# A nanobody against an excisionase family DNA binding protein

The nanobody covers a largely helical surface of its target, an excisionase family DNA binding protein from Gammaproteobacteria. A long helix with exposed hydrophobic side chains runs through the site, with aromatic and charged residues alongside it. The structures and binding effects described here are all computed and would need confirming by experiment.

Target: MNMNVKGYWSTKQICKRFNCTRMTIHRWMKREKLPFPKPRFTASGSQNLWAIDDVQQWEMDCVIANNPSLATAEAA

Starting nanobody: QLQLVESGGGLVQAGGSLRLSCTASGSVGAMGWFRQGPGKEREFVAVILWDSGQTYYVDSVKGRFTISRDNAKNTLYLQMNSLKSEDTAVYYCAALSFSRPFNLYWGKGTRVTVSS

Predicted structure:
């Protein structure tokens, strides 16, 4: 059984989680600050697997780092 | 756009306790608390991932502060115990939103003053 605690998400699962496209993930990976993590494994060439822990750490880092490029709506 | 409404700030004696709340108007991926003390830059306090409940704290508050959430009320909490004068700050709720654009959103802040 493939569950979240087994450690990996596919591109499809990431896209569903963030309500985004593969092109968006690609752009996030190319960012200079706080890039989306690289996949840990490439299965059969074009299939990528991301460690769930890496993606979750990236979500935390987006909050922790107070990244100004992500913060467009400030408190009044 | 995502709105965050904080409450619970106030004046409290050193050693006392205070509970902050922050209600989000929409879906979030992670929420956290920051604070800005007098003459200081805004600093991270704590974060919780909304789905997993996984948390992370700055070292200076570990063991004293507890971040939590209530998914049904879409509300973030910060329980602050054993308060010290250096905890005096404006506390800001922050949220990472999955909506478009994918952004970090901020509340207006709530003031906490810890007197000796």
């Amino acid at each position: 059984m493939n569950m979240n605690v087994k450690g990996y998400w596919s591109t499809k699962q990431i896209c569903k989680r963030f309500n985004c496209t593969r092109m968006t993930i690609h752009r996030w990976m190319k960012r200079e600050k706080l890039p989306f993590p690289k996949p840990r494994f490439t299965a059969s060439g074009s299939q990528n697997l991301w460690a769930i822990d890496d993606v979750q750490q990236w979500e935390m880092d987006c909050v922790i780092a107070n990244n100004p490029s992500l913060a467009t709506a400030e408190a009044a | 756009q995502l709105q965050l409404v904080e409450s619970g700030g106030g004046l409290v004696q050193a050693g006392g306790s205070l509970r902050l709340s922050c209600t989000a108007s929409g879906s979030v991926g992670a929420m956290g608390w920051f604070r800005q003390g007098p003459g200081k830059e805004r600093e991270f306090v704590a974060v919780i991932l909304w789905d997993s409940g996984q948390t992370y704290y700055v070292d200076s508050v570990k063991g004293r502060f507890t971040i939590s959430r209530d998914n049904a009320k879409n509300t973030l909490y910060l329980q602050m115990n054993s308060l010290k004068s250096e905890d005096t700050a404006v506390y800001y709720c922050a949220a990472l939103s999955f909506s478009r654009p994918f952004n970090l959103y901020w509340g207006k802040g709530t003031r906490v003053t810890v007197s000796s």

Numbering runs sequentially along each chain and follows no antibody scheme. At the start, the binder's Phe34, Phe44 and Val47 lie against the target's stretch from Met60 to Asn66, while CDR3 reaches the target's Phe18, Trp28 and Trp58. Each design makes one change to the running best.

## CDR3 and the target's tryptophans

N103L, in CDR3, is predicted to strengthen binding and is carried forward. Asn103 only grazes the target's Leu70, and the leucine has no steady partner in this model, so local contacts do not explain the gain. The pose shifts, however: the binder's Arg42, Phe98 and Pro101 pick up the target's Pro68, Glu59 and Trp28, respectively, while its Tyr56, Leu96 and Phe102 give up some packing. The benefit may come from this reseating.

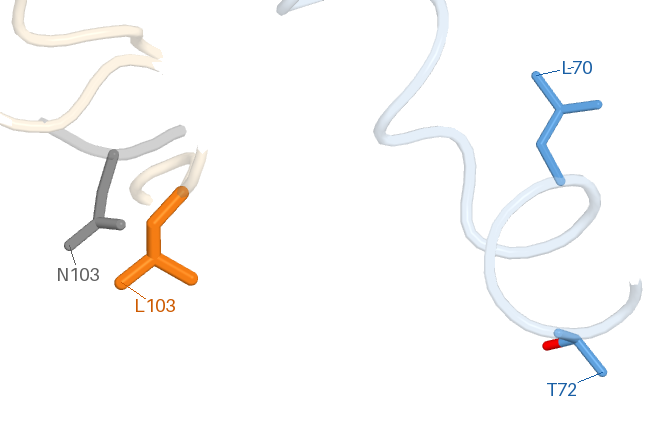
N103L, with the old side chain in gray, the new one in orange, and the target's Leu70 and Thr72 in blue. Dashes in these pictures mark polar contacts in a single prediction; the text counts only contacts that most of the models share.

P101R gives a far poorer predicted binder. The proline rests against the target's Trp28 and Trp58, and with arginine the nanobody cannot be placed reliably. Proline offers those rings a compact nonpolar surface and restrains the loop, and a long, charged side chain probably does neither well.

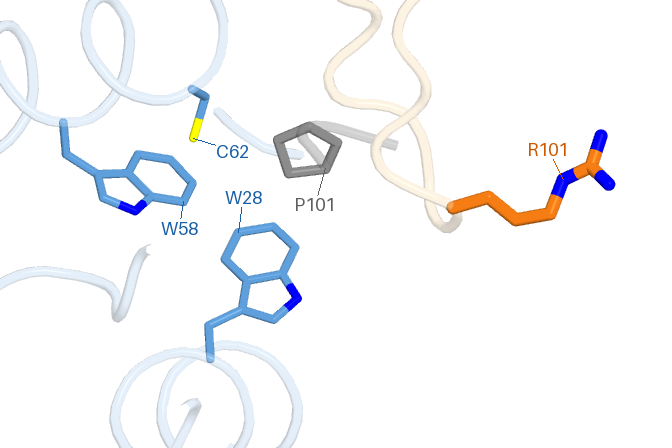
P101R laid onto the earlier pose, with the target's Trp28, Trp58 and Cys62.

With F102Y, predicted binding is improved, and this design becomes the running best. The ring keeps the phenylalanine's packing against the target's Trp28, Arg31, Leu34, Trp58 and Cys62, and adds hydrogen bonds to Trp58 and the backbone of Leu34. The hydroxyl seems to satisfy polar groups in an otherwise greasy pocket. Elsewhere, the binder's Val47 gains contact with the target's Met60.

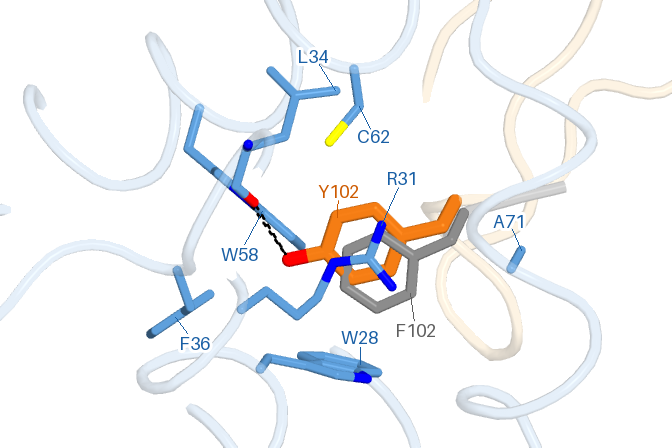
F102Y among the target's Trp28, Arg31, Leu34, Phe36, Trp58 and Cys62.

Y102N scores far below the running best. The tyrosine's packing and hydrogen bonds give way to a complex with no dependable pose. Asparagine can form hydrogen bonds too, but it is presumably too short to reach the same partners or fill the pocket.

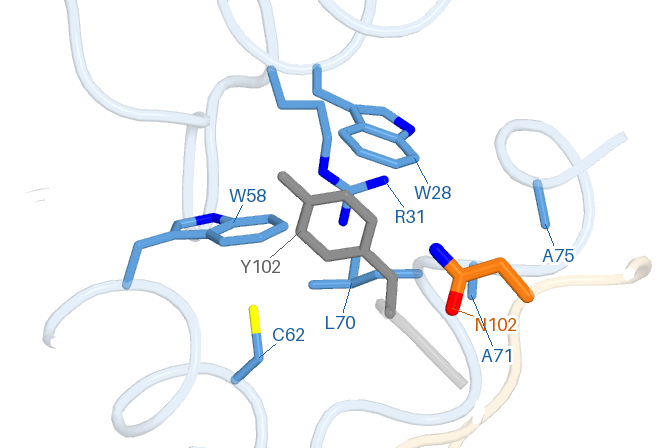
Y102N laid onto the earlier pose, with the target's Trp28, Arg31, Trp58 and Cys62.

## CDR1 against the long helix

A30K is predicted to weaken binding greatly. The binder's Ala30 lightly brushes the target's Val63, and the lysine variant finds no convincing placement. So little contact might suggest spare room, but the methyl group may instead sit in a narrow gap against the helix.

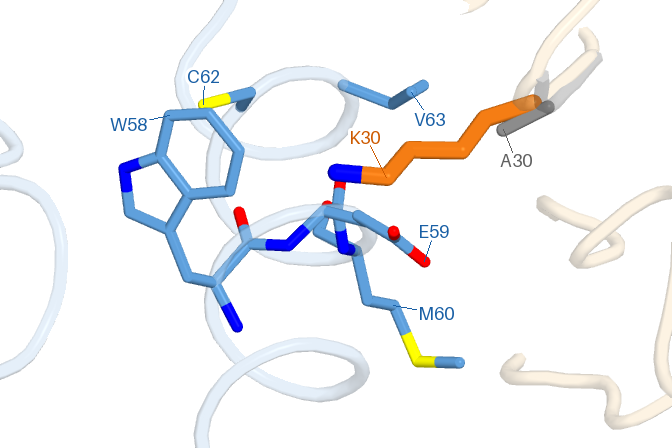
A30K laid onto the earlier pose, beside the target's Glu59, Met60 and Val63.

A30L is also far inferior by the score. Leucine ought to suit the target's Val63 chemically, yet it too leaves the pose unresolved. Since a charged and a hydrophobic replacement fare alike, size is the likelier problem, and alanine stays.

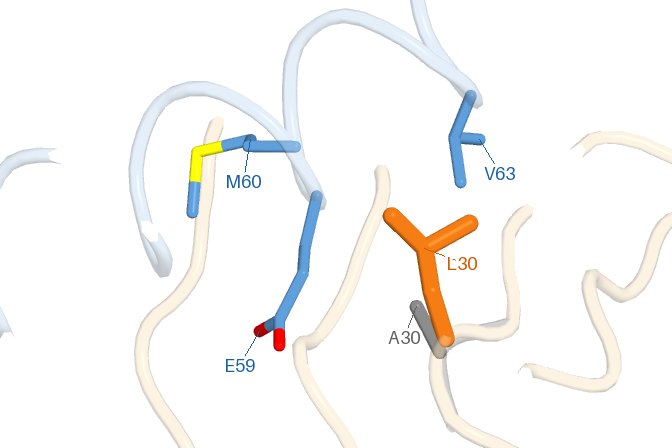
A30L laid onto the earlier pose, beside the target's Glu59, Met60 and Val63.

## Around the target's Arg17 and Phe18, and the rim of CDR3

S99N leaves predicted binding essentially unchanged and is not kept. The binder's Ser99 skims the target's Phe18, and asparagine adds only a glancing approach to Asn19. Neither small polar side chain appears to contribute much at this edge.

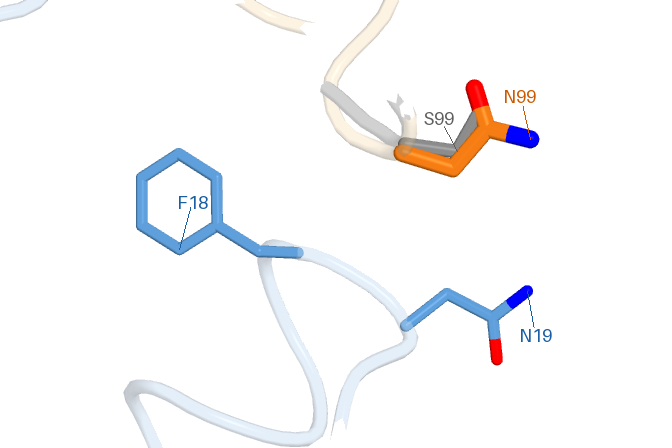
S99N near the target's Phe18 and Asn19.

D51W, in CDR2, sharply reduces predicted binding. Asp51 forms a salt bridge with the target's Arg17, whereas the tryptophan variant has no trustworthy pose. The change removes a complementary charge and adds a bulky ring at once, and either could be responsible.

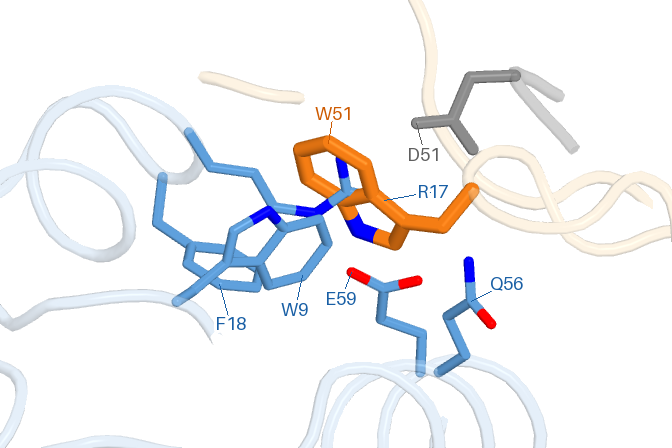
D51W laid onto the earlier pose, with the target's Trp9, Arg17, Phe18, Gln56 and Glu59.

F98Y scores about level with the running best, so phenylalanine remains. This CDR3 ring lies against the target's Arg17, Phe18 and Glu59. Tyrosine keeps Arg17 and Phe18 and hydrogen bonds to the arginine, but lets go of Glu59, and the binder's Leu96 loses the target's Cys62. The gains and losses may simply cancel.

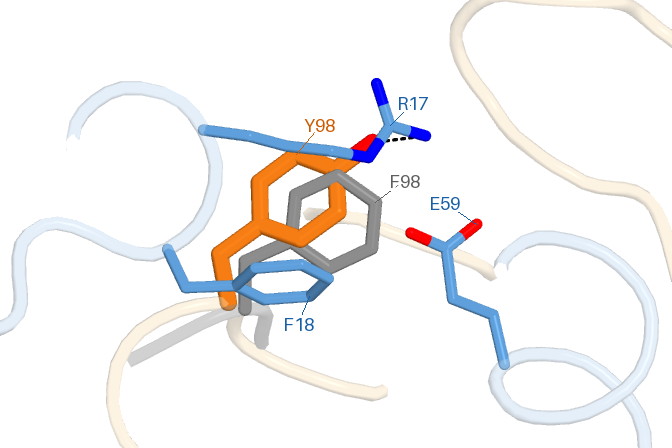
F98Y with the target's Arg17, Phe18 and Glu59.

R100K makes no real difference to predicted binding and is set aside. The binder's Arg100 only just reaches the target's Ala75, and lysine holds no lasting contact. This fits a side chain on the rim, where one positive residue can stand in for another.

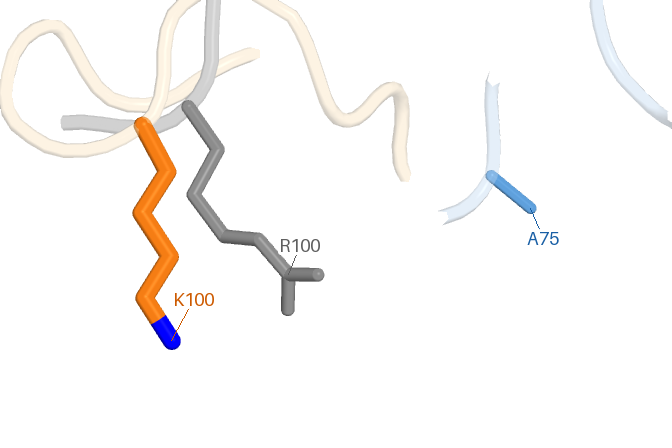
R100K near the target's Ala75.

## Along the helix, from the target's Gln56 to Asn66

L49S is a better predicted binder and becomes the running best. Leu49, at the start of CDR2, presses on the target's Gln56, Glu59 and Met60, of which serine keeps only Met60. Meanwhile the binder's Ala30 settles onto Glu59 and Met60, its Leu96 trades Val63 for Glu59, and its Phe98 loses Glu59. A plausible reading is that the smaller side chain lets the neighbouring CDR1 sit closer to the helix.

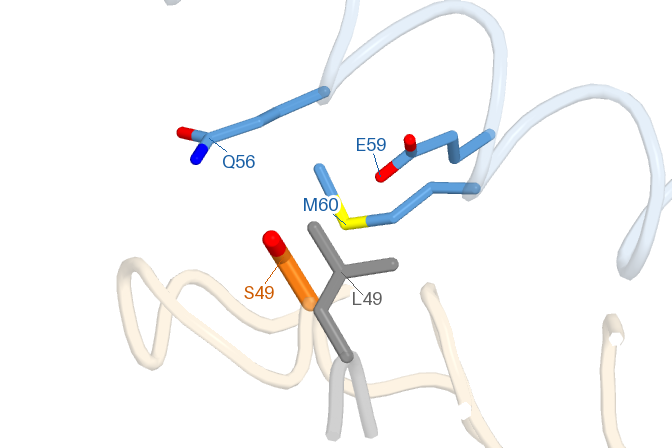
L49S facing the target's Gln56, Glu59 and Met60.

L104F, near the end of CDR3, scores far lower. Both side chains touch the target's Val63 and Asn66, but with phenylalanine the pose moves. The binder's Pro101 comes away from the target's Trp28 and Trp58, and its Tyr102 also loses Trp28. The larger ring apparently keeps its own partners at the cost of levering the loop off the tryptophans.

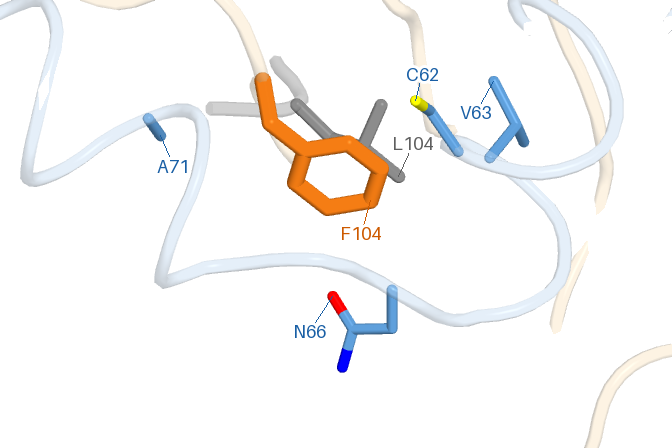
L104F with the target's Cys62, Val63, Asn66 and Ala71.

## The loops around the target's Gln56 and Glu59

F98W is predicted to weaken binding by a wide margin. Like phenylalanine, tryptophan lies against the target's Arg17 and Phe18, and it even adds a hydrogen bond to Glu59, so the contacts do not account for the result. Given that tyrosine is tolerated here, the broader indole may be hard to accommodate.

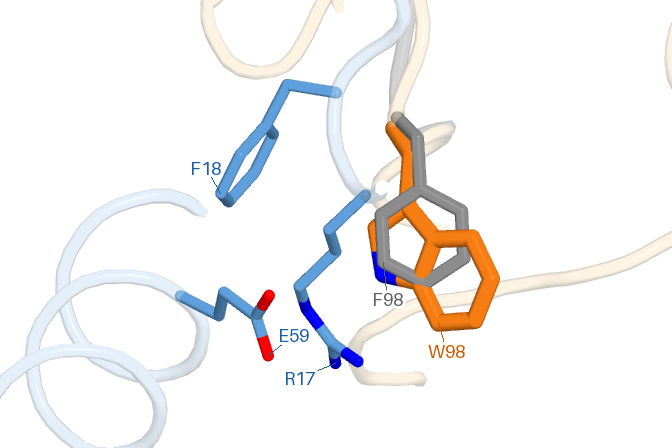
F98W with the target's Arg17, Phe18 and Glu59.

G53S is superior by the score and is kept. This CDR2 glycine has no steady partner, whereas serine hydrogen bonds to the target's Lys6 and Gln56. The binder's Trp50 also gains packing against the target's Trp9 and Arg17, and the backbone of its Ala30 gains a hydrogen bond to Glu59. The salt bridge from the binder's Asp51 to Arg17 is lost, which suggests it is dispensable once these other contacts form.

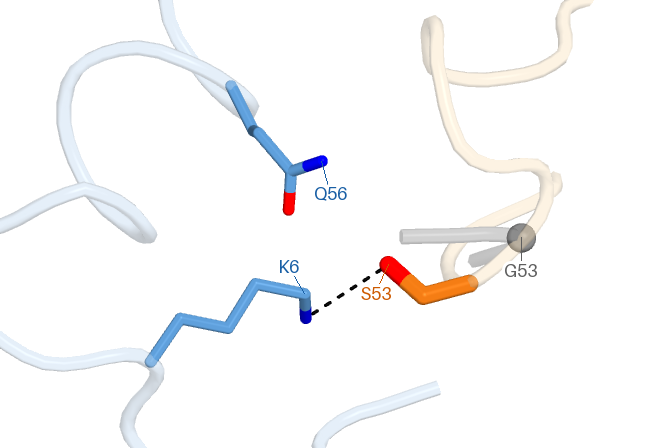
G53S with the target's Lys6 and Gln56.

## CDR1 and the adjoining strand

A30N is a much poorer predicted binder. Ala30 now nestles against the target's Glu59 and Met60, with its backbone bonded to Glu59, and asparagine yields no reliable complex. Charged, hydrophobic and polar replacements all fare badly, which again points to a lack of room.

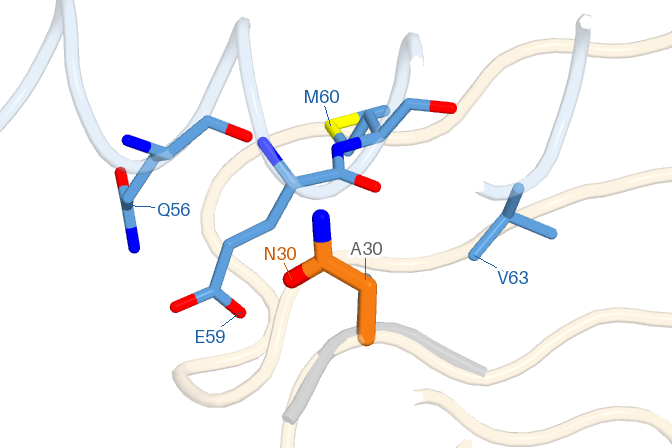
A30N laid onto the earlier pose, with the target's Gln56, Glu59, Met60 and Val63.

With G32D, predicted binding is greatly reduced. Gly32, on the binder strand after CDR1, makes only faint contact with the target's Val63, and the aspartate variant has no well-defined pose. A carboxylate would probably be both crowded and poorly solvated against this hydrophobic surface.

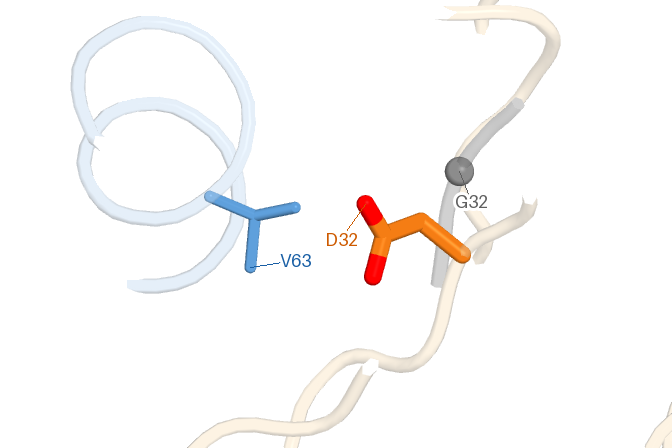
G32D laid onto the earlier pose, beside the target's Val63.

## The whole interface

The best design overall carries L49S+G53S+F102Y+N103L. It scores far above the start, and its interface is predicted with confidence.

Its sequence: QLQLVESGGGLVQAGGSLRLSCTASGSVGAMGWFRQGPGKEREFVAVISWDSSQTYYVDSVKGRFTISRDNAKNTLYLQMNSLKSEDTAVYYCAALSFSRPYLLYWGKGTRVTVSS

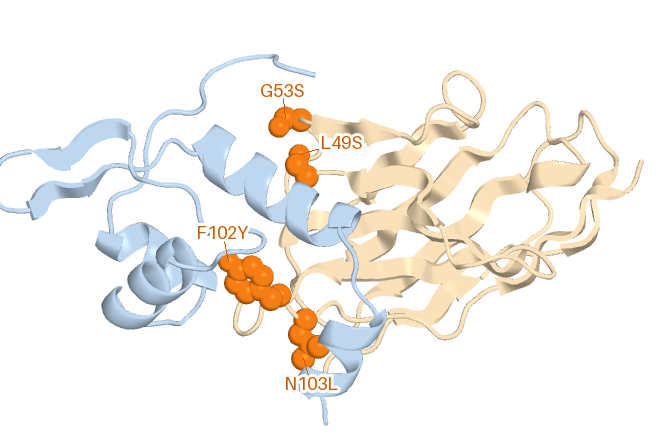
The whole complex, with the target in pale blue, the binder in pale orange, and the side chains of L49S+G53S+F102Y+N103L as orange spheres.

The predictions favor a CDR3 seated on the target's Trp28 and Trp58, with proline at binder position 101 and, at 102, a tyrosine that both fills the pocket and forms hydrogen bonds. Position 98 suits phenylalanine or tyrosine against the target's Arg17 and Phe18. Leucine is preferred at 104 and also at 103, which in the best design touches the target's Ala71 and Glu74. Positions 99 and 100 tolerate the conservative swaps tried.

Along the helix, the models favor small binder residues: Ala30, Gly32 and Ser49. Next to them, the binder's Phe34, Phe44, Val47 and Trp106 supply hydrophobic packing, though none is varied here. In CDR2, a small hydroxyl side chain at 53 serves the target's Lys6 and Gln56, and the binder's Asp51 also ends up hydrogen bonded to Gln56.

The predictions argue against extra bulk at binder positions 30, 51 and 104, tryptophan at 98, aspartate at 32, and giving up the ring at 101 or 102.